# Substitutions in a minibinder against a Culex DUF4219 protein

The binder covers a surface built around one helix near the C-terminus of its target, a DUF4219 domain-containing protein from the Culex pipiens complex. Nonpolar side chains line this helix, with charged ones alongside, and the covered area extends onto neighbouring loops. All structures and binding outcomes described here are computed predictions, and none comes from an experiment.

Target sequence: MADPKTGITRLNEANWSTWKLRMEALLDTEELWDVIEEEVPAAEQQDAVWTRKDRKARGHLIVALEDSQLRHIKGKVHARDIFGALKAHHEQAMRSVRVSLLKKMRGDGNPIPTKAN

Starting binder sequence: SYEDILVALVAPGRRLLKKYAEESKESGDVEALLDEKVQQFVASARENGAELSEEDAEAFRESLQEYAAAGGKVSKQDVMFRFLRRFLANRAQ

The 93-residue starting binder meets the target through its first and fourth helices. From helix 1, L6, V7 and V10 rest against target M94, V97, R98 and L101, while E3 and D4 form salt bridges with target R98. Further along, binder P12 and R15 reach the loop carrying target A14. From helix 4, F81 lies across target S100, L101 and K104, and R85 pairs with target D108.

Each variant is made from, and compared with, the best design so far, called the parent. Substitutions always refer to binder positions.

## 1. A8M

A8, in helix 1, only grazes target M94, and this variant gives it a long, flexible methionine. Computed binding goes down sharply, and the starting design remains the parent.

The variant cannot be placed on the target with confidence, so its contacts offer no explanation. There may be too little room here for a long side chain.

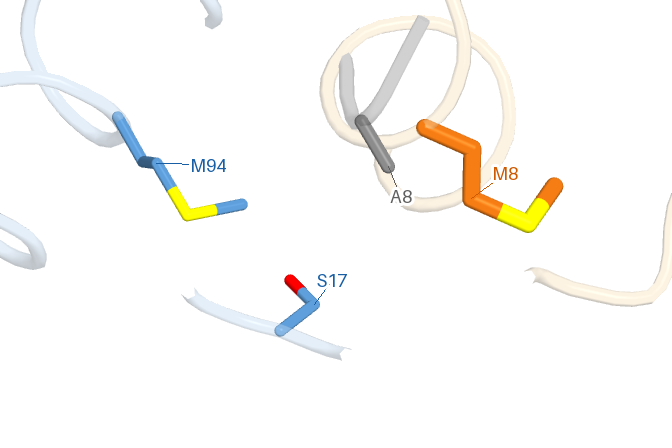
A8M laid onto the parent's pose near target S17 and M94, with the old side chain in gray, the new one in orange and target residues in blue. Dashes in these pictures mark polar contacts in a single prediction; the discussion ignores those that don't recur across predictions.

## 2. Y2R and V10I

Two helix 1 residues change together: Y2, which lies against target K115, and V10, which touches target V97. Predicted affinity decreases steeply, and neither substitution is kept.

Again no reliable pose emerges. Arginine could be repelled by the target lysine, and isoleucine could crowd V97, but the two effects cannot be separated.

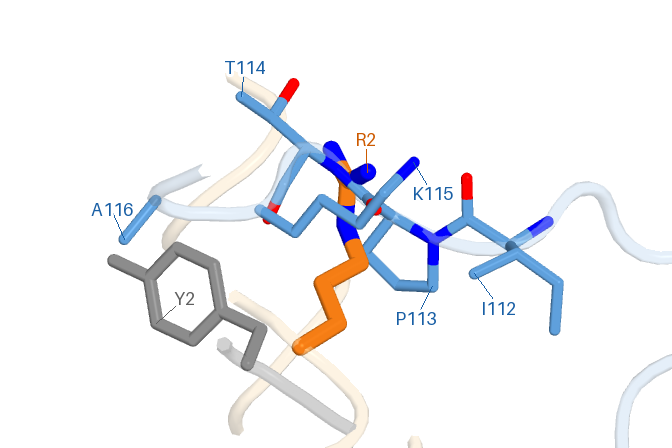
Y2R laid onto the parent's pose, beside target I112, P113, T114, K115 and A116.

## 3. R15Y

R15, in helix 1, lies against target N12 and A14 and forms a salt bridge with target E66. With tyrosine in its place, computed binding goes up, and R15Y is carried forward.

Y15 keeps the contacts with N12 and A14. The salt bridge is gone, as is the contact between binder V7 and target M94. A flat, fairly rigid ring may cover this loop better than a flexible arginine, enough to outweigh an exposed charge pair that water would weaken anyway.

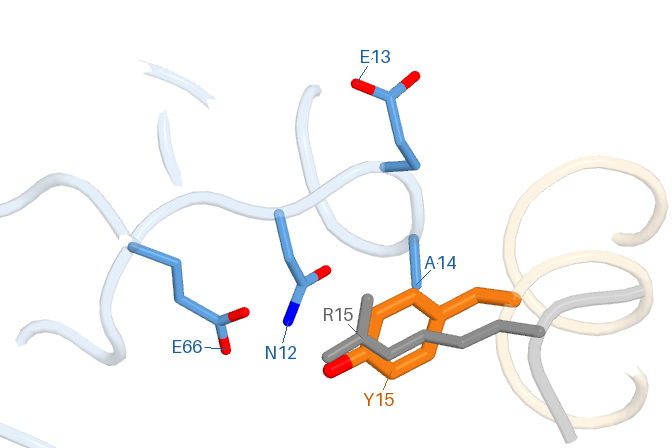
R15Y with target N12, E13, A14 and E66.

## 4. V10L

Leucine replaces V10, the helix 1 residue resting on target V97. The result is a large decrease in predicted affinity, so valine stays.

L10 reaches both V97 and L101 of the target, and binder L84 also settles against L101. However, binder L6 loses L101 and binder F81 loses target S100. The larger side chain probably displaces neighbours that already fit well, so added nonpolar contact at one position need not improve the interface as a whole.

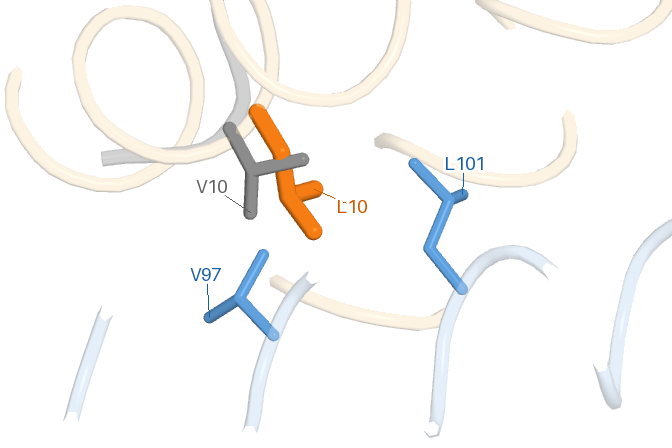
V10L with target V97 and L101.

## 5. Y15K

Y15, which covers target N12 and A14, becomes lysine, restoring a positive charge at this position. Computed binding goes down by a wide margin, and the parent keeps its tyrosine.

K15 holds on to A14 but loses N12, and it forms no salt bridge with target E66. New contacts from binder V7 to target M94 and V97, and from binder A11 to target A14, do not compensate. Coverage of the loop seems to count for more than charge, and a slender lysine supplies less of it than tyrosine or arginine.

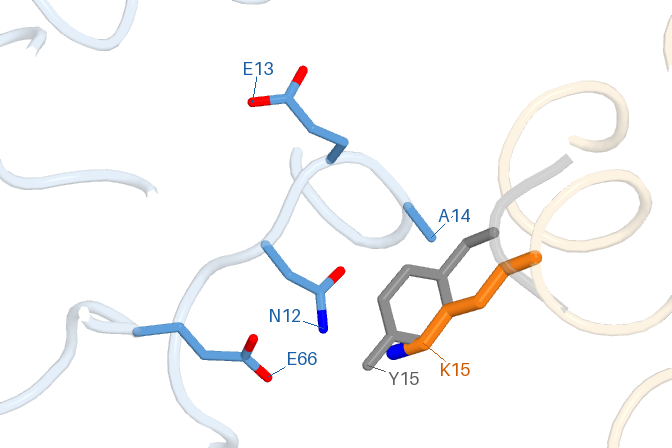
Y15K with target N12, E13, A14 and E66.

## 6. L6V and L84M

L6, in helix 1, sits against target L101, while L84, in helix 4, only brushes target L101 and M105. Changing them to valine and methionine, respectively, brings a steep decrease in predicted affinity, and both changes are discarded.

V6 makes no lasting contact with the target, and M84 merely skims M105. A salt bridge appears between binder D78 and target K104. Reduced cover over L101 is a plausible cause of the loss, although neither substitution is tested alone.

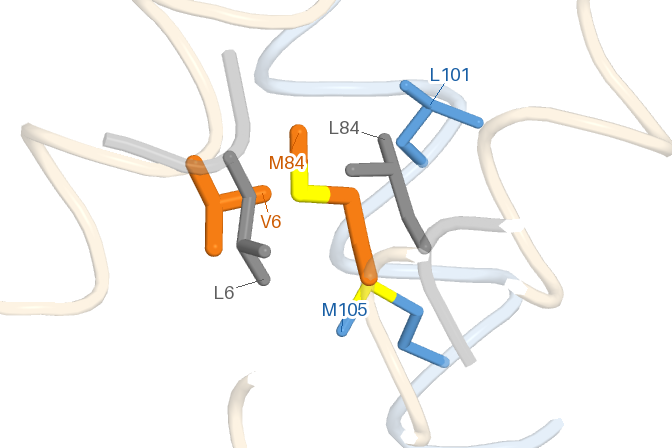
L6V and L84M with target L101 and M105.

## 7. A11L

A11, in helix 1, makes only glancing contact with target E13 and A14. When it becomes leucine, predicted affinity increases, and this variant, which also carries R15Y, becomes the parent.

L11 nestles against A93, M94 and V97 on the target helix. It probably fills space that alanine leaves empty, shielding nonpolar surface from water and extending the patch formed by binder V7 and V10.

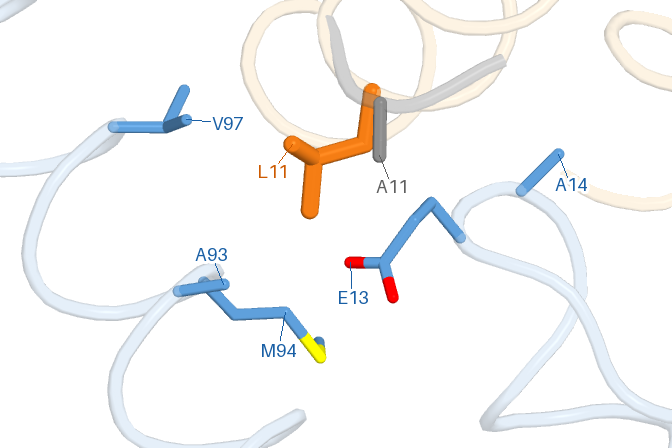
A11L with target E13, A14, A93, M94 and V97.

## 8. E3W

E3, near the start of helix 1, forms a salt bridge with target R98 and touches target L102. Tryptophan is substituted here. Computed binding goes down, and the glutamate is retained.

W3 spreads over target L101, L102 and M105, but the salt bridge disappears and binder L6 loses its contact with L101. The ring apparently takes over surface that was already partly covered, while giving up a useful charge pair.

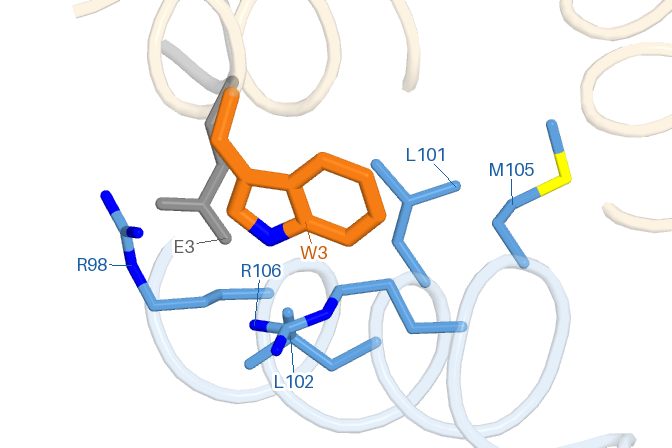
E3W with target R98, L101, L102, M105 and R106.

## 9. L11F

L11, lying against target A93, M94 and V97, is exchanged for phenylalanine. Predicted affinity is essentially unchanged, and the leucine version continues as the parent.

F11 touches the same target residues. The site appears to accept either a large aliphatic or an aromatic side chain, with no evident reward for the extra bulk.

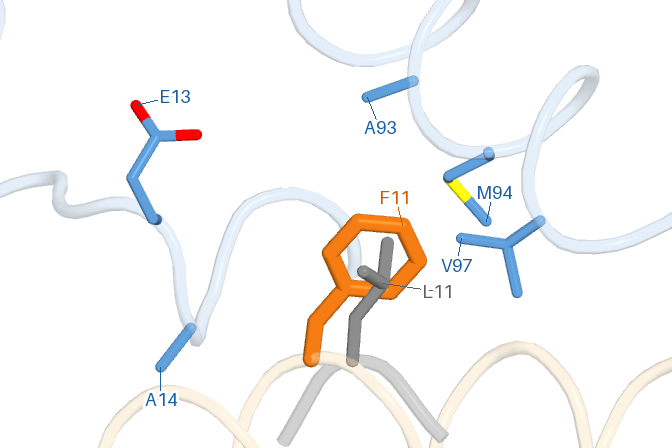
L11F with target E13, A14, A93, M94 and V97.

## 10. L84H and A92S

Both substitutions fall in helix 4, where L84 lightly touches target L101 and A92 has no persistent contact with the target. Together they send computed binding far down, and the parent is unchanged.

The modelled complex is too uncertain for contacts to be assigned. A polar histidine may be ill suited to the nonpolar surroundings of L101, and serine favors a helix less than alanine does, but either change could be responsible.

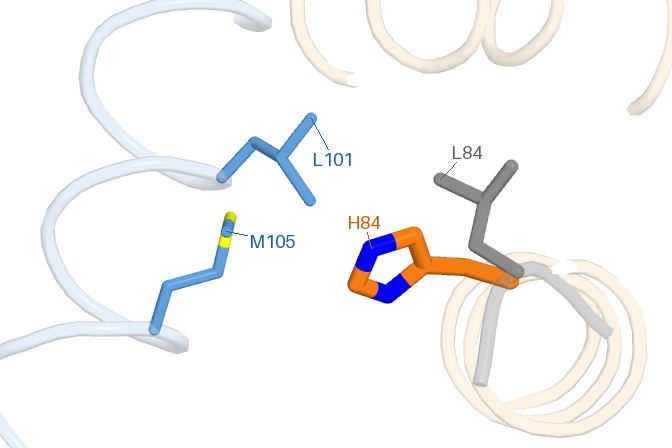
L84H with target L101 and M105.

## 11. L11V and F81S

This variant shortens L11, which contacts target A93, M94 and V97, and F81, which spans target S100, L101 and K104 from helix 4. Predicted affinity decreases greatly, and the pair is dropped.

V11 retains only V97, and S81 makes faint contact with target K104 and I112. Binder L6 loses target L101, binder L88 loses target P113, and a hydrogen bond that Y15 makes to target E66 in the parent breaks. Binder Y15 and Q77 gain contacts with target E13 and S100, respectively. Removing nonpolar bulk from both helices at once probably loosens the whole interface.

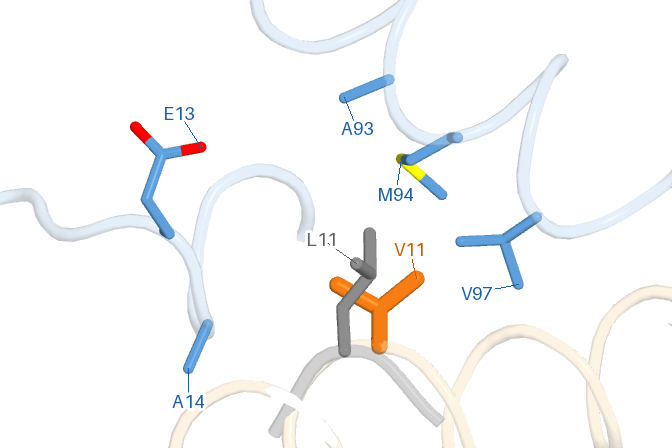
L11V with target E13, A14, A93, M94 and V97.

## 12. P12A and S44H

P12, in helix 1, rests against target A14, whereas S44, in helix 2, makes no consistent contact with the target. With alanine and histidine at these positions, computed binding goes up, and both join R15Y and A11L in the new parent.

A12 only grazes A14, which H44 now contacts, and binder Y15 adds target E13. Binder L11 loses target A93, and binder K18 comes close to the like charge of target R71. Replacing proline may steady helix 1, and histidine may improve coverage of the loop, but the gain belongs to the pair.

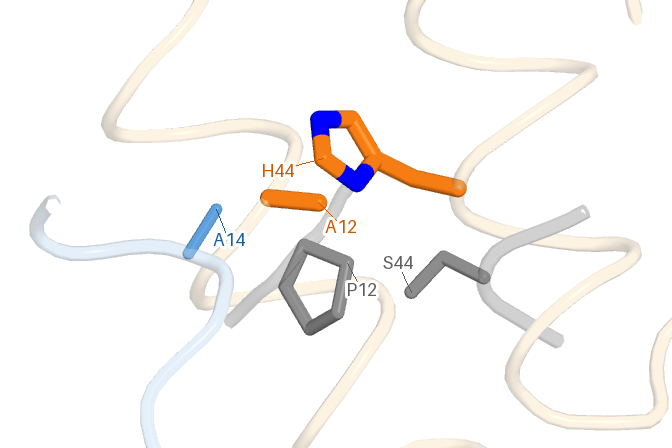
P12A and S44H with target A14.

## 13. L11V

L11 now contacts target M94 and V97, and this time valine is introduced alone. Predicted affinity decreases, so leucine is kept.

V11 touches V97 but falls short of M94, suggesting that this position needs reach as well as nonpolar character. The loss is smaller than in variant 11, which hints that F81S contributed there, although the parents differ.

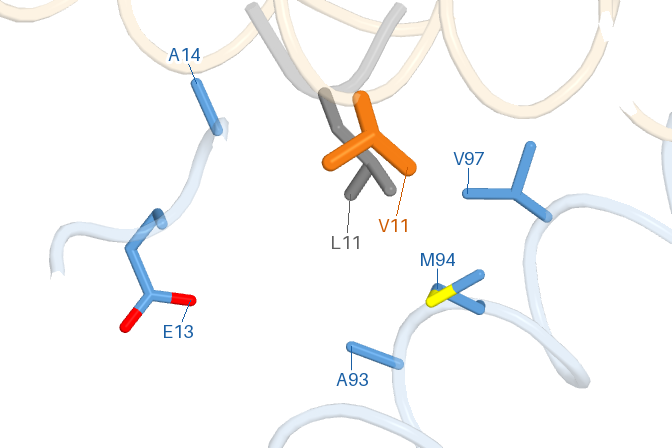
L11V with target E13, A14, A93, M94 and V97.

## 14. Y15S

In the parent, Y15 covers target N12, E13 and A14 and donates a hydrogen bond to target E66. Serine keeps a hydroxyl but removes the ring. Computed binding goes down heavily, and the substitution is not adopted.

S15 only brushes E13, and a new salt bridge from binder K19 to E66 does not make up the difference. The ring probably both covers the loop and holds the hydroxyl within reach of E66.

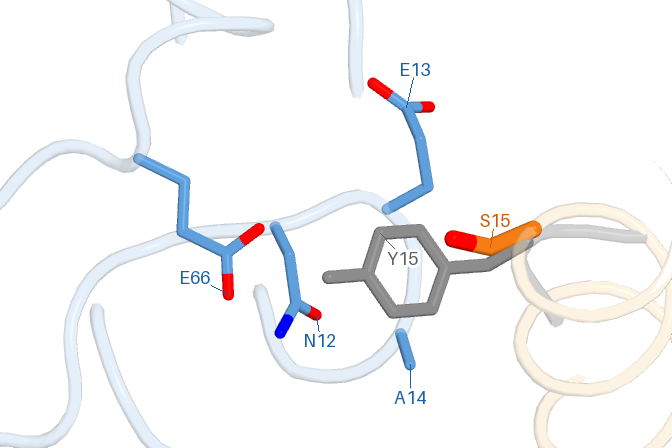
Y15S with target N12, E13, A14 and E66.

## 15. L11N

Asparagine, similar to leucine in size but polar, replaces L11 at its contact with target M94 and V97. A large decrease in predicted affinity follows, and the parent stands.

N11 makes only tenuous contact with target E13, A14, M94 and V97. Its amide probably gives up water without finding good hydrogen-bond partners, which would explain why it fares worse than the smaller but nonpolar valine.

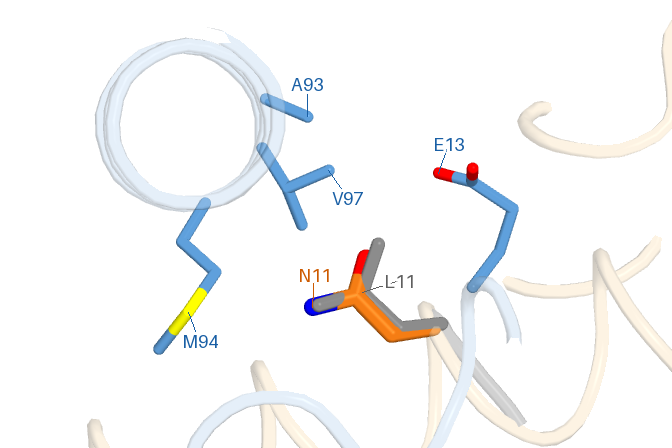
L11N with target E13, A93, M94 and V97.

## 16. V7Q and L11R

V7 lies against target M94, V97 and R98, and L11 shares M94 and V97 with it. They become glutamine and arginine, respectively. Computed binding goes down drastically, and neither is carried forward.

No dependable pose is obtained. Placing polar and charged groups on a nonpolar patch is a likely cause, consistent with L11N, but the share of each substitution is unknown.

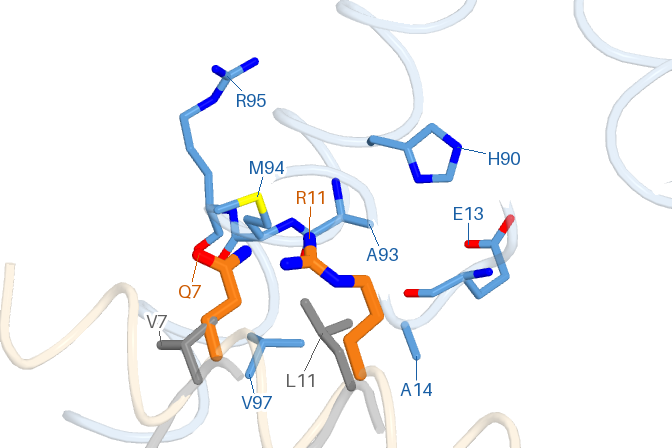
L11R and V7Q laid onto the parent's pose, near target E13, A14, H90, A93, M94, R95 and V97.

## The final design

The best design is variant 12, which carries A11L, P12A, R15Y and S44H. Its predicted affinity is far higher than that of the starting binder, and its interface is modelled with confidence.

Final binder sequence: SYEDILVALVLAGRYLLKKYAEESKESGDVEALLDEKVQQFVAHARENGAELSEEDAEAFRESLQEYAAAGGKVSKQDVMFRFLRRFLANRAQ

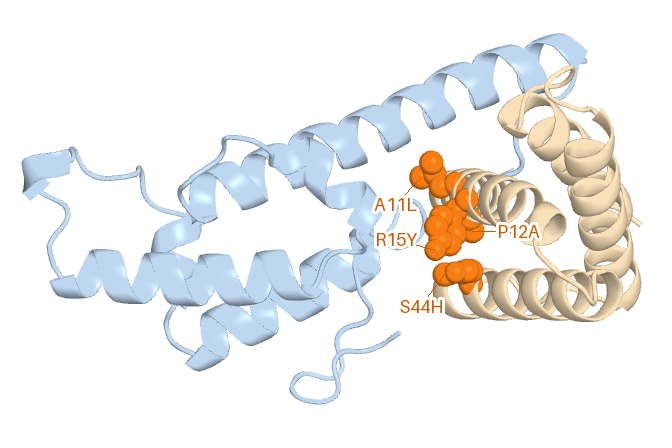
The final complex, with the target in pale blue, the binder in pale orange and side chains that differ from the start as orange spheres.

## What the predictions favor for this target

The predictions favor close nonpolar coverage of target M94, V97 and L101, supplied by binder L6, V7, V10, L11 and F81. Position 11 does best with a large hydrophobic side chain, leucine or phenylalanine, while position 10 prefers valine to leucine. The support for L6, V7 and F81 comes from their contacts and from paired substitutions only.

At the target loop spanning N12 to A14, tyrosine is the favored residue at binder position 15, where it covers the loop and can hydrogen bond to target E66. Binder A12 and H44 are favored as a pair. Around the nonpolar patch, the final model has salt bridges from binder E3 and D4 to target R98 and from binder R85 to target D108, plus a hydrogen bond from binder Q77 to target S100. Of these positions only E3 is varied, and it outperforms tryptophan.

The predictions disfavor short or polar side chains at position 11, lysine or serine at position 15, and methionine at position 8. They also disfavor added bulk at positions 3 and 10, where new contacts with target L101 come at the expense of existing ones.